Fitting a nanobody to a hemerythrin domain-containing protein

The site posed a problem of mixed chemistry. On this mostly helical face of a hemerythrin domain-containing protein from Sporosarcina, aromatic and aliphatic side chains lie among acids and lysines. A binder has to cover the greasy patches without stripping water from charged groups and leaving them unpaired. No experimental measurements were used, so the structures and binding effects described here are all computational predictions.

Target sequence: MKSTYDDELPAIDVLKNEHNFLSKLMGSWHTAVLGFRSNRYSPAEGREVWQSLRRQIMEFIGPFRNHTEKEEEFLYPLLVKNAETERDLFAIKKVKEEHARILAGIEFLLQYSYEDINNMTLVELKAIAKDAGKLFDLMTAHFNKEETLLFPKVLNTLRSPEQQQLFNDVYTSII

Starting nanobody, numbered sequentially along the chain: QVQLQESGGGLVQPGGSLRLSCAASGTIFSLYFMGWYRQAPGKERELVASISPLGTTNYAESVEGRFTISRDNVKNTLYLQMNSLKPEDTAMYYCRDFFSSSWGQGTQVTVSS

Computed backbone of the complex, before any changes:
Amino acid sequence: MKSTYDDELPAIDVLKNEHNFLSKLMGSWHTAVLGFRSNRYSPAEGREVWQSLRRQIMEFIGPFRNHTEKEEEFLYPLLVKNAETERDLFAIKKVKEEHARILAGIEFLLQYSYEDINNMTLVELKAIAKDAGKLFDLMTAHFNKEETLLFPKVLNTLRSPEQQQLFNDVYTSII
Amino acid sequence: QVQLQESGGGLVQPGGSLRLSCAASGTIFSLYFMGWYRQAPGKERELVASISPLGTTNYAESVEGRFTISRDNVKNTLYLQMNSLKPEDTAMYYCRDFFSSSWGQGTQVTVSS
Repeated sequence: MKSTYDDELPAIDVLKNEHNFLSKLMGSWHTAVLGFRSNRYSPAEGREVWQSLRRQIMEFIGPFRNHTEKEEEFLYPLLVKNAETERDLFAIKKVKEEHARILAGIEFLLQYSYEDINNMTLVELKAIAKDAGKLFDLMTAHFNKEETLLFPKVLNTLRSPEQQQLFNDVYTSII
Repeated sequence: QVQLQESGGGLVQPGGSLRLSCAASGTIFSLYFMGWYRQAPGKERELVASISPLGTTNYAESVEGRFTISRDNVKNTLYLQMNSLKPEDTAMYYCRDFFSSSWGQGTQVTVSS
């Protein structure tokens, strides 16, 4: 799939496609969170929804790690090297810090086993779901921040050989 | 296992305030969903307030706006600030992480006119 407009560079196409894929995987998180918020579920239904959600979160974390590793290993160092302003450096630092926060948040959600969930009340499940909702919002904002603040800098600040090397690096590490 | 010790309960008049404390030892306090529960005589234990590792709070409808849960990760201490207390808040109060299978001794809160 090709990128849009000013970020139709091949490297950015790969990374944006990965954001789209990860966002699709997160879609069921949001549906489950909304169900808890609207009091849609009985206790038994709530536990089943959480067990399904837990499996989906486990499927998400691997691809997310691989994606963030490519950004931290290949993209961010080139953006730092070619940064023009302190604002640019601050933005790169912030999105990198967000990777650690998001991963820690996912790990907090995954610490509840099948048996733990089956022993929870609906109120406890709803409290955990509220936290998953905040994490969903954090991830969505993180992807948007990268796409609006960082990805345009690839065209504007990286030299042509660096752009080509970035593409080769992110393309060979498919999530 | 987390070792939890509740304190700060007491006798107070309607409209008064109390601050409950829960000291934790033996584990990483900041990694768990933590909750304050209460049990009045003859009633089931209920979750009153909770705080997540990310700082997300949740409250029972009966206490929302009056109670505030907070956490000090340096002191490994969980707090429940209880304002505008009513006789209906009279109960034994317990803190617990969502993983725990056991309960501490609790701290008694009595609100009487």

At the start, the binder's CDR1 and CDR2 lay against target Phe108, Tyr112 and Asp131, while CDR3 reached the region from Gln111 to Ile128. Binder Tyr37 and Arg96 made polar contacts with target Glu124. A script chose the substitutions, and each step was built on and compared with the current lead, initially this design.

The first step, N58D/F98L, sent computed binding sharply down. Binder Asn58 in CDR2 had rested on target Ala127, and Phe98 in CDR3 had lain among target Tyr112, Met120, Glu124, Ala127 and Ile128. The variant could not be placed reliably, so its contacts were unknown. Either the new charge or the lost ring might have been responsible.

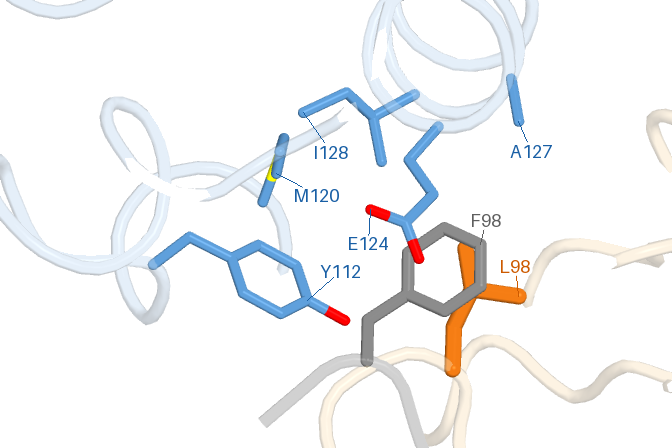
F98L beside target Tyr112, Met120, Glu124, Ala127 and Ile128, with the old side chain in gray, the new one in orange and target residues in blue. Each close-up shows one of several predicted models, with close polar atoms joined by dashes; the description keeps to bonds found in a majority of the models.

With L31Y/P53K, computed binding fell steeply. Binder Leu31 in CDR1 and Pro53 in CDR2 had both touched target Phe108, and the Leu31 backbone had hydrogen-bonded to target Gln111. No dependable complex emerged. Larger, more polar side chains may have crowded Phe108, though the pair could not be separated.

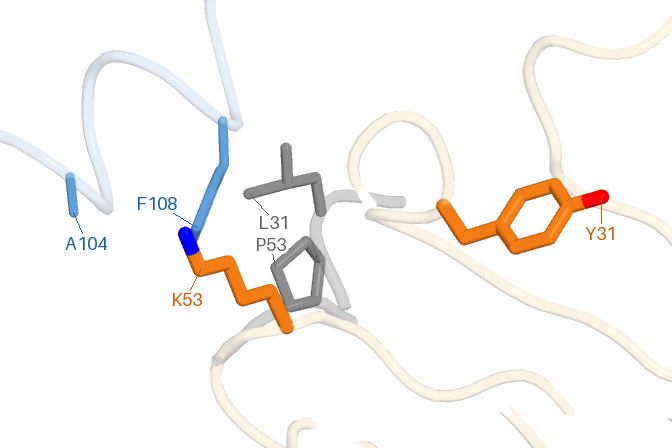
L31Y/P53K laid onto the earlier design's pose, near target Ala104 and Phe108.

L31R/F99D also brought a large drop in computed binding. Besides changing Leu31, it removed the CDR3 ring that had met target Gln111, Tyr112 and Asp116. The binding mode became uncertain. An aspartate close to Asp116 could be repelled, but arginine beside Phe108 was also a possible cause.

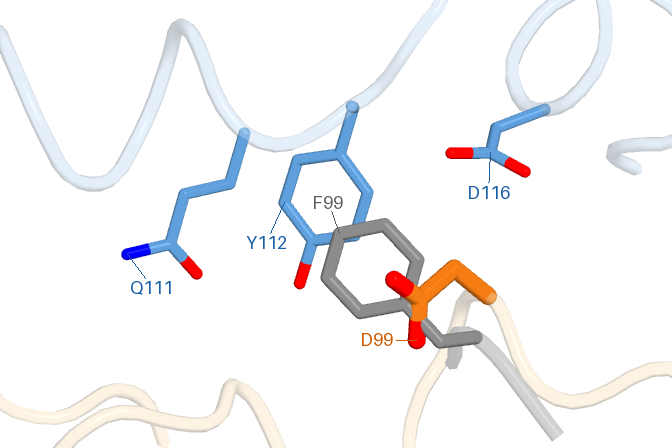
F99D with target Gln111, Tyr112 and Asp116.

For P53R/F99L, computed binding went far down. A long cation replaced the compact proline against target Phe108, while binder position 99 stayed hydrophobic but lost its ring. With no trustworthy arrangement to inspect, I could only note that both variants with a positive charge at 53 had fared badly.

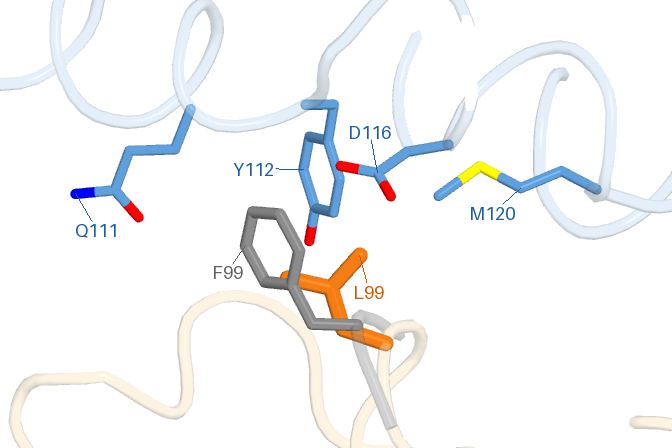
F99L with target Gln111, Tyr112, Asp116 and Met120.

The step to F98L/F99L lowered computed binding greatly. Together, these CDR3 phenylalanines had covered the target from Gln111 and Tyr112 across to Ile128. The two leucines gave no settled position for the nanobody, suggesting that at least one of the rings mattered.

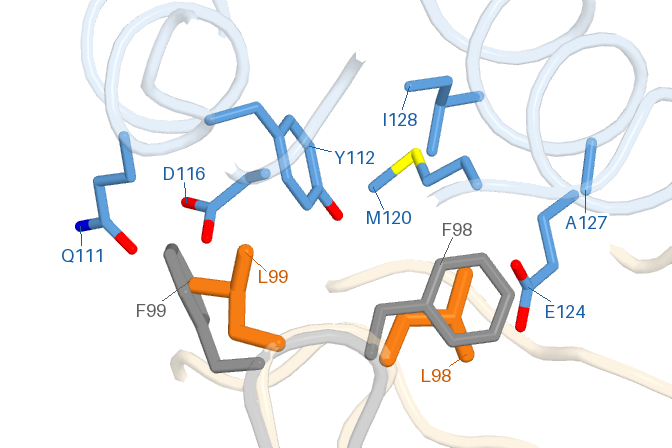
F98L/F99L with target Gln111, Tyr112, Asp116, Met120, Glu124, Ala127 and Ile128.

Under F98L alone, computed binding again plunged, and the complex was poorly defined. This substitution was therefore damaging enough to account for both earlier pairs containing it. Leucine is hydrophobic too, so the space between target Met120, Ala127 and Ile128 probably needed the reach and flat face of phenylalanine.

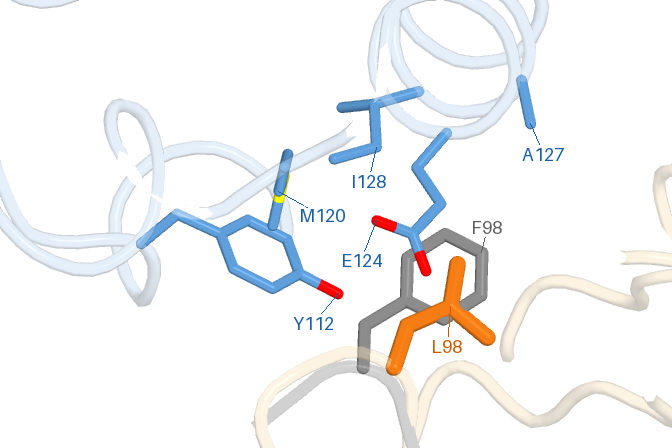
F98L laid onto the earlier design's pose, among target Tyr112, Met120, Glu124, Ala127 and Ile128.

F98S took computed binding a long way down as well, with no credible docking. A small, polar serine would be expected to leave most of that same nonpolar surface uncovered. The starting design remained the current lead.

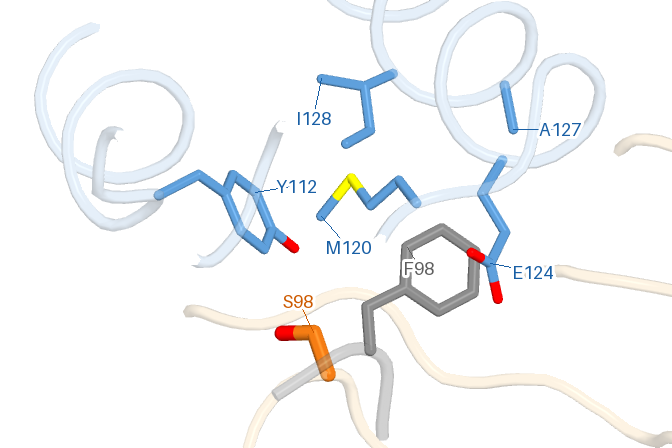
F98S laid onto the earlier design's pose, among target Tyr112, Met120, Glu124, Ala127 and Ile128.

After P53H/F99L, computed binding was essentially unchanged. Binder His53 only grazed target Phe108, and Leu99 kept target Gln111 and Tyr112 but not Asp116. Elsewhere, binder Phe33 gained target Ala127, while Leu31 lost its backbone bond to target Gln111 and Leu54 left target Gly105. Gains and losses may have cancelled, and the pair was not kept.

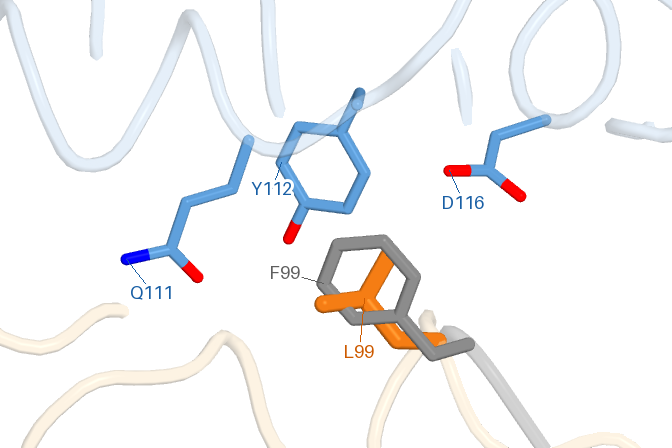
F99L with target Gln111, Tyr112 and Asp116.

On its own, F99L raised computed binding and became the current lead. Leu99 lay against target Tyr112 and Asp116, giving up the contact that phenylalanine had made with Gln111. The contacts did not explain the gain. The result did imply that histidine at 53 had offset a benefit in the previous step, and that arginine there had driven the fall with P53R/F99L.

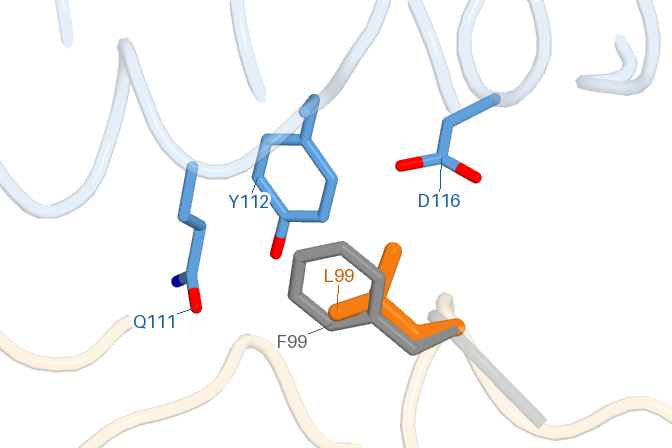
F99L beside target Gln111, Tyr112 and Asp116.

Computed binding dropped heavily with S50Q/F98K, made on the new lead. Binder Ser50 in CDR2 had just brushed target Ala127, while Phe98 had still contacted target Met120, Glu124, Ala127 and Ile128. No reliable complex was obtained. Lysine might in principle pair with Glu124, but it would bring a charge into a largely nonpolar space. The effect of the longer glutamine was unresolved.

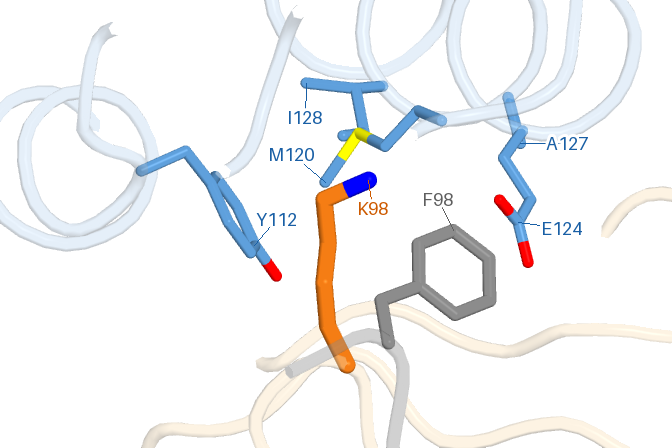
F98K laid onto the earlier design's pose, near target Tyr112, Met120, Glu124, Ala127 and Ile128.

T56I/F98K likewise drove computed binding far down and left the nanobody's placement in doubt. Binder Thr56 in CDR2 had lain along target Lys130, Asp131 and Lys134, with a hydrogen bond to Asp131 that isoleucine's side chain cannot make. Still, every variant lacking Phe98 had fared this way, making the lysine the likelier cause.

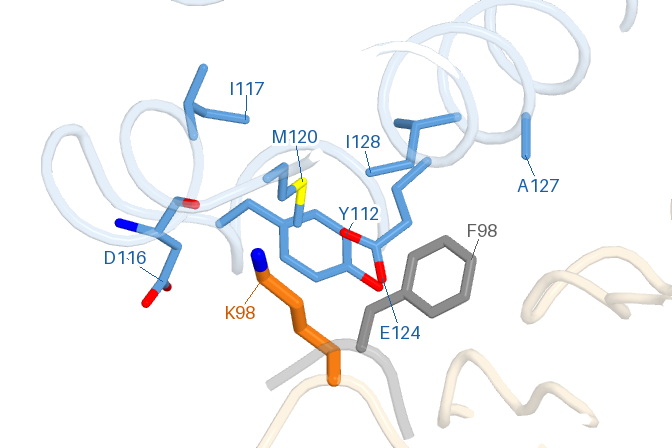
F98K laid onto the earlier design's pose, near target Tyr112, Asp116, Ile117, Met120, Glu124, Ala127 and Ile128.

With T56V/N58F, computed binding went up, and both substitutions were carried forward. Val56, similar in shape to threonine, kept the same target neighbours without the hydrogen bond to Asp131. Where Asn58 had reached only target Ala127, Phe58 spread over Val123, Lys126, Ala127 and Lys130. Lysine's hydrocarbon stem can support nonpolar packing while its charged tip stays in water, which may suit both new residues, although neither was tested alone.

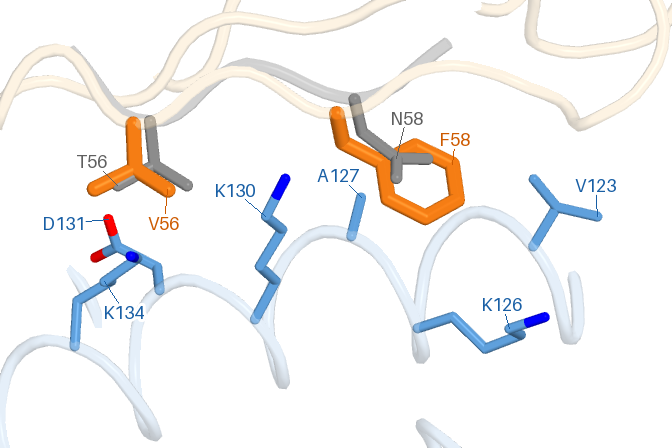
T56V/N58F with target Val123, Lys126, Ala127, Lys130, Asp131 and Lys134.

F33N/T57L increased computed binding and gave a new current lead. Binder Phe33 in CDR1 had pressed against target Tyr112, Ile128 and Asp131. Asn33 instead formed hydrogen bonds to Tyr112, including one involving backbone, and to Asp131. Leu57 preserved the backbone bond that Thr57 had made to target Lys130. Nearby, binder Ser52 gained target Phe108 and Leu54 picked up packing against Asp131, while Phe58 lost Lys130. An amide plausibly serves a partly covered tyrosine and carboxylate better than a phenyl ring does, but Leu57 may share the credit.

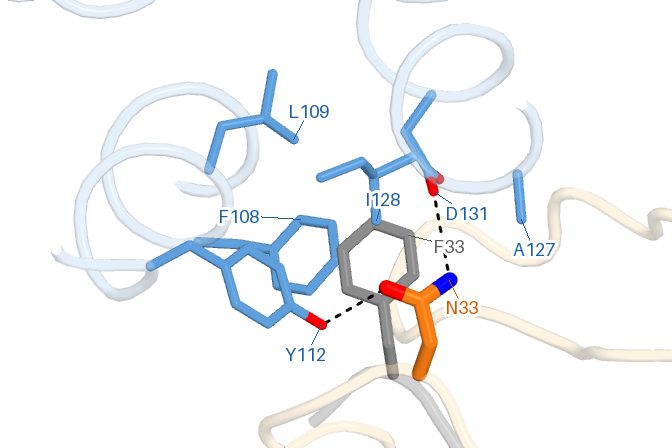
F33N with target Phe108, Leu109, Tyr112, Ala127, Ile128 and Asp131.

Y32N/P53H pushed computed binding steeply down. Binder Tyr32 in CDR1 had by now been lying against target Gln111 and Tyr112, whereas Asn32 met Phe108. His53 still touched Phe108, but neighbouring Leu54 lost its packing on target Gly105 and Asp131. The Gly105 contact had also disappeared in the earlier histidine variant, hinting that proline helped hold CDR2 in shape.

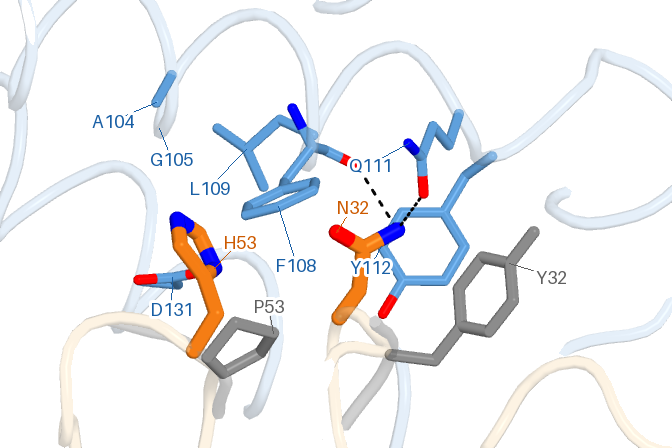
Y32N/P53H with target Ala104, Gly105, Phe108, Leu109, Gln111, Tyr112 and Asp131.

Y32N by itself left computed binding about level and was not adopted. Asn32 only skimmed target Phe108 and Gln111, so the tyrosine's contacts with Gln111 and Tyr112 appeared dispensable. That pointed to His53, alone or in combination with Asn32, as the source of the preceding drop.

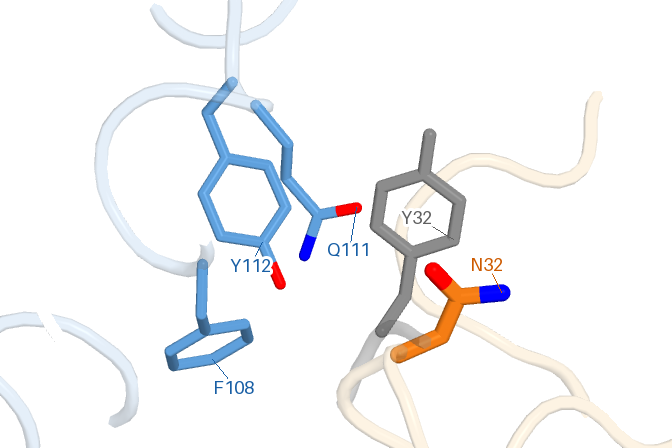
Y32N with target Phe108, Gln111 and Tyr112.

Computed binding went down with L31G/N33Y. Binder Leu31 was by then only lightly touching target Phe108 and Gln111, and glycine did the same. Tyr33 regained ring contacts with target Tyr112, Ile128 and Asp131 and kept a hydrogen bond to Asp131, but the bonds to Tyr112 vanished, as did the packing of binder Ser52 on Phe108. This fitted a preference for a small polar residue at 33, though glycine could also have loosened CDR1.

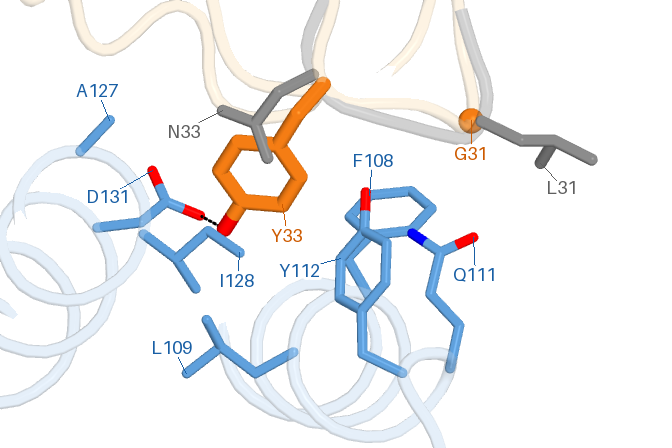
L31G/N33Y with target Phe108, Leu109, Gln111, Tyr112, Ala127, Ile128 and Asp131.

The best design overall carried F33N/T56V/T57L/N58F/F99L. Its computed binding was far above that of the start, and its interface was predicted with confidence.

Final sequence: QVQLQESGGGLVQPGGSLRLSCAASGTIFSLYNMGWYRQAPGKERELVASISPLGVLFYAESVEGRFTISRDNVKNTLYLQMNSLKPEDTAMYYCRDFLSSSWGQGTQVTVSS

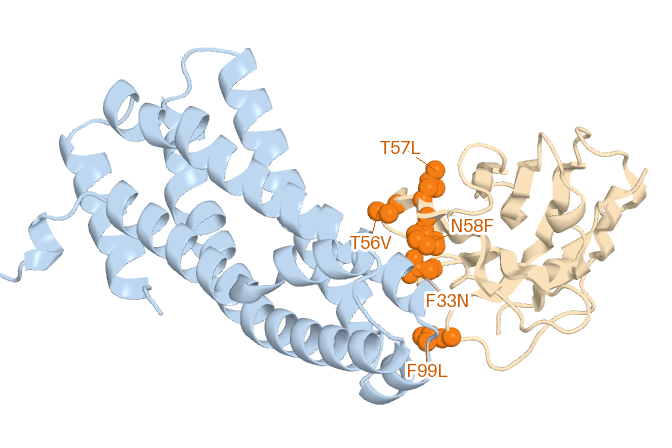
The whole final complex, with the target in pale blue, the binder in pale orange and side chains that differ from the start as orange spheres.

For this target, the predictions favor an aromatic anchor at binder position 98, with phenylalanine against target Met120, Glu124, Ala127 and Ile128, and leucine beside it at 99 against Tyr112 and Asp116. They favor proline at 53 against target Phe108, next to Leu54 on Gly105, Phe108, Asp131 and Leu135. On the evidence of paired substitutions, they also favor a small hydrogen-bonding residue at 33 facing target Tyr112 and Asp131, accompanied by Leu57, and nonpolar residues at 56 and 58 along the lysine-rich helix.

The final model retained binder Tyr37 and Arg96 as polar partners for target Glu124, Ser52 as one for Asp131, and Leu47 against Val123, though none was varied. Position 32 tolerated the loss of its ring. The predictions argue most clearly against leucine, serine or lysine at 98 and bulky or positively charged replacements for Pro53, and more tentatively against an aromatic ring at 33 or an acid at 99.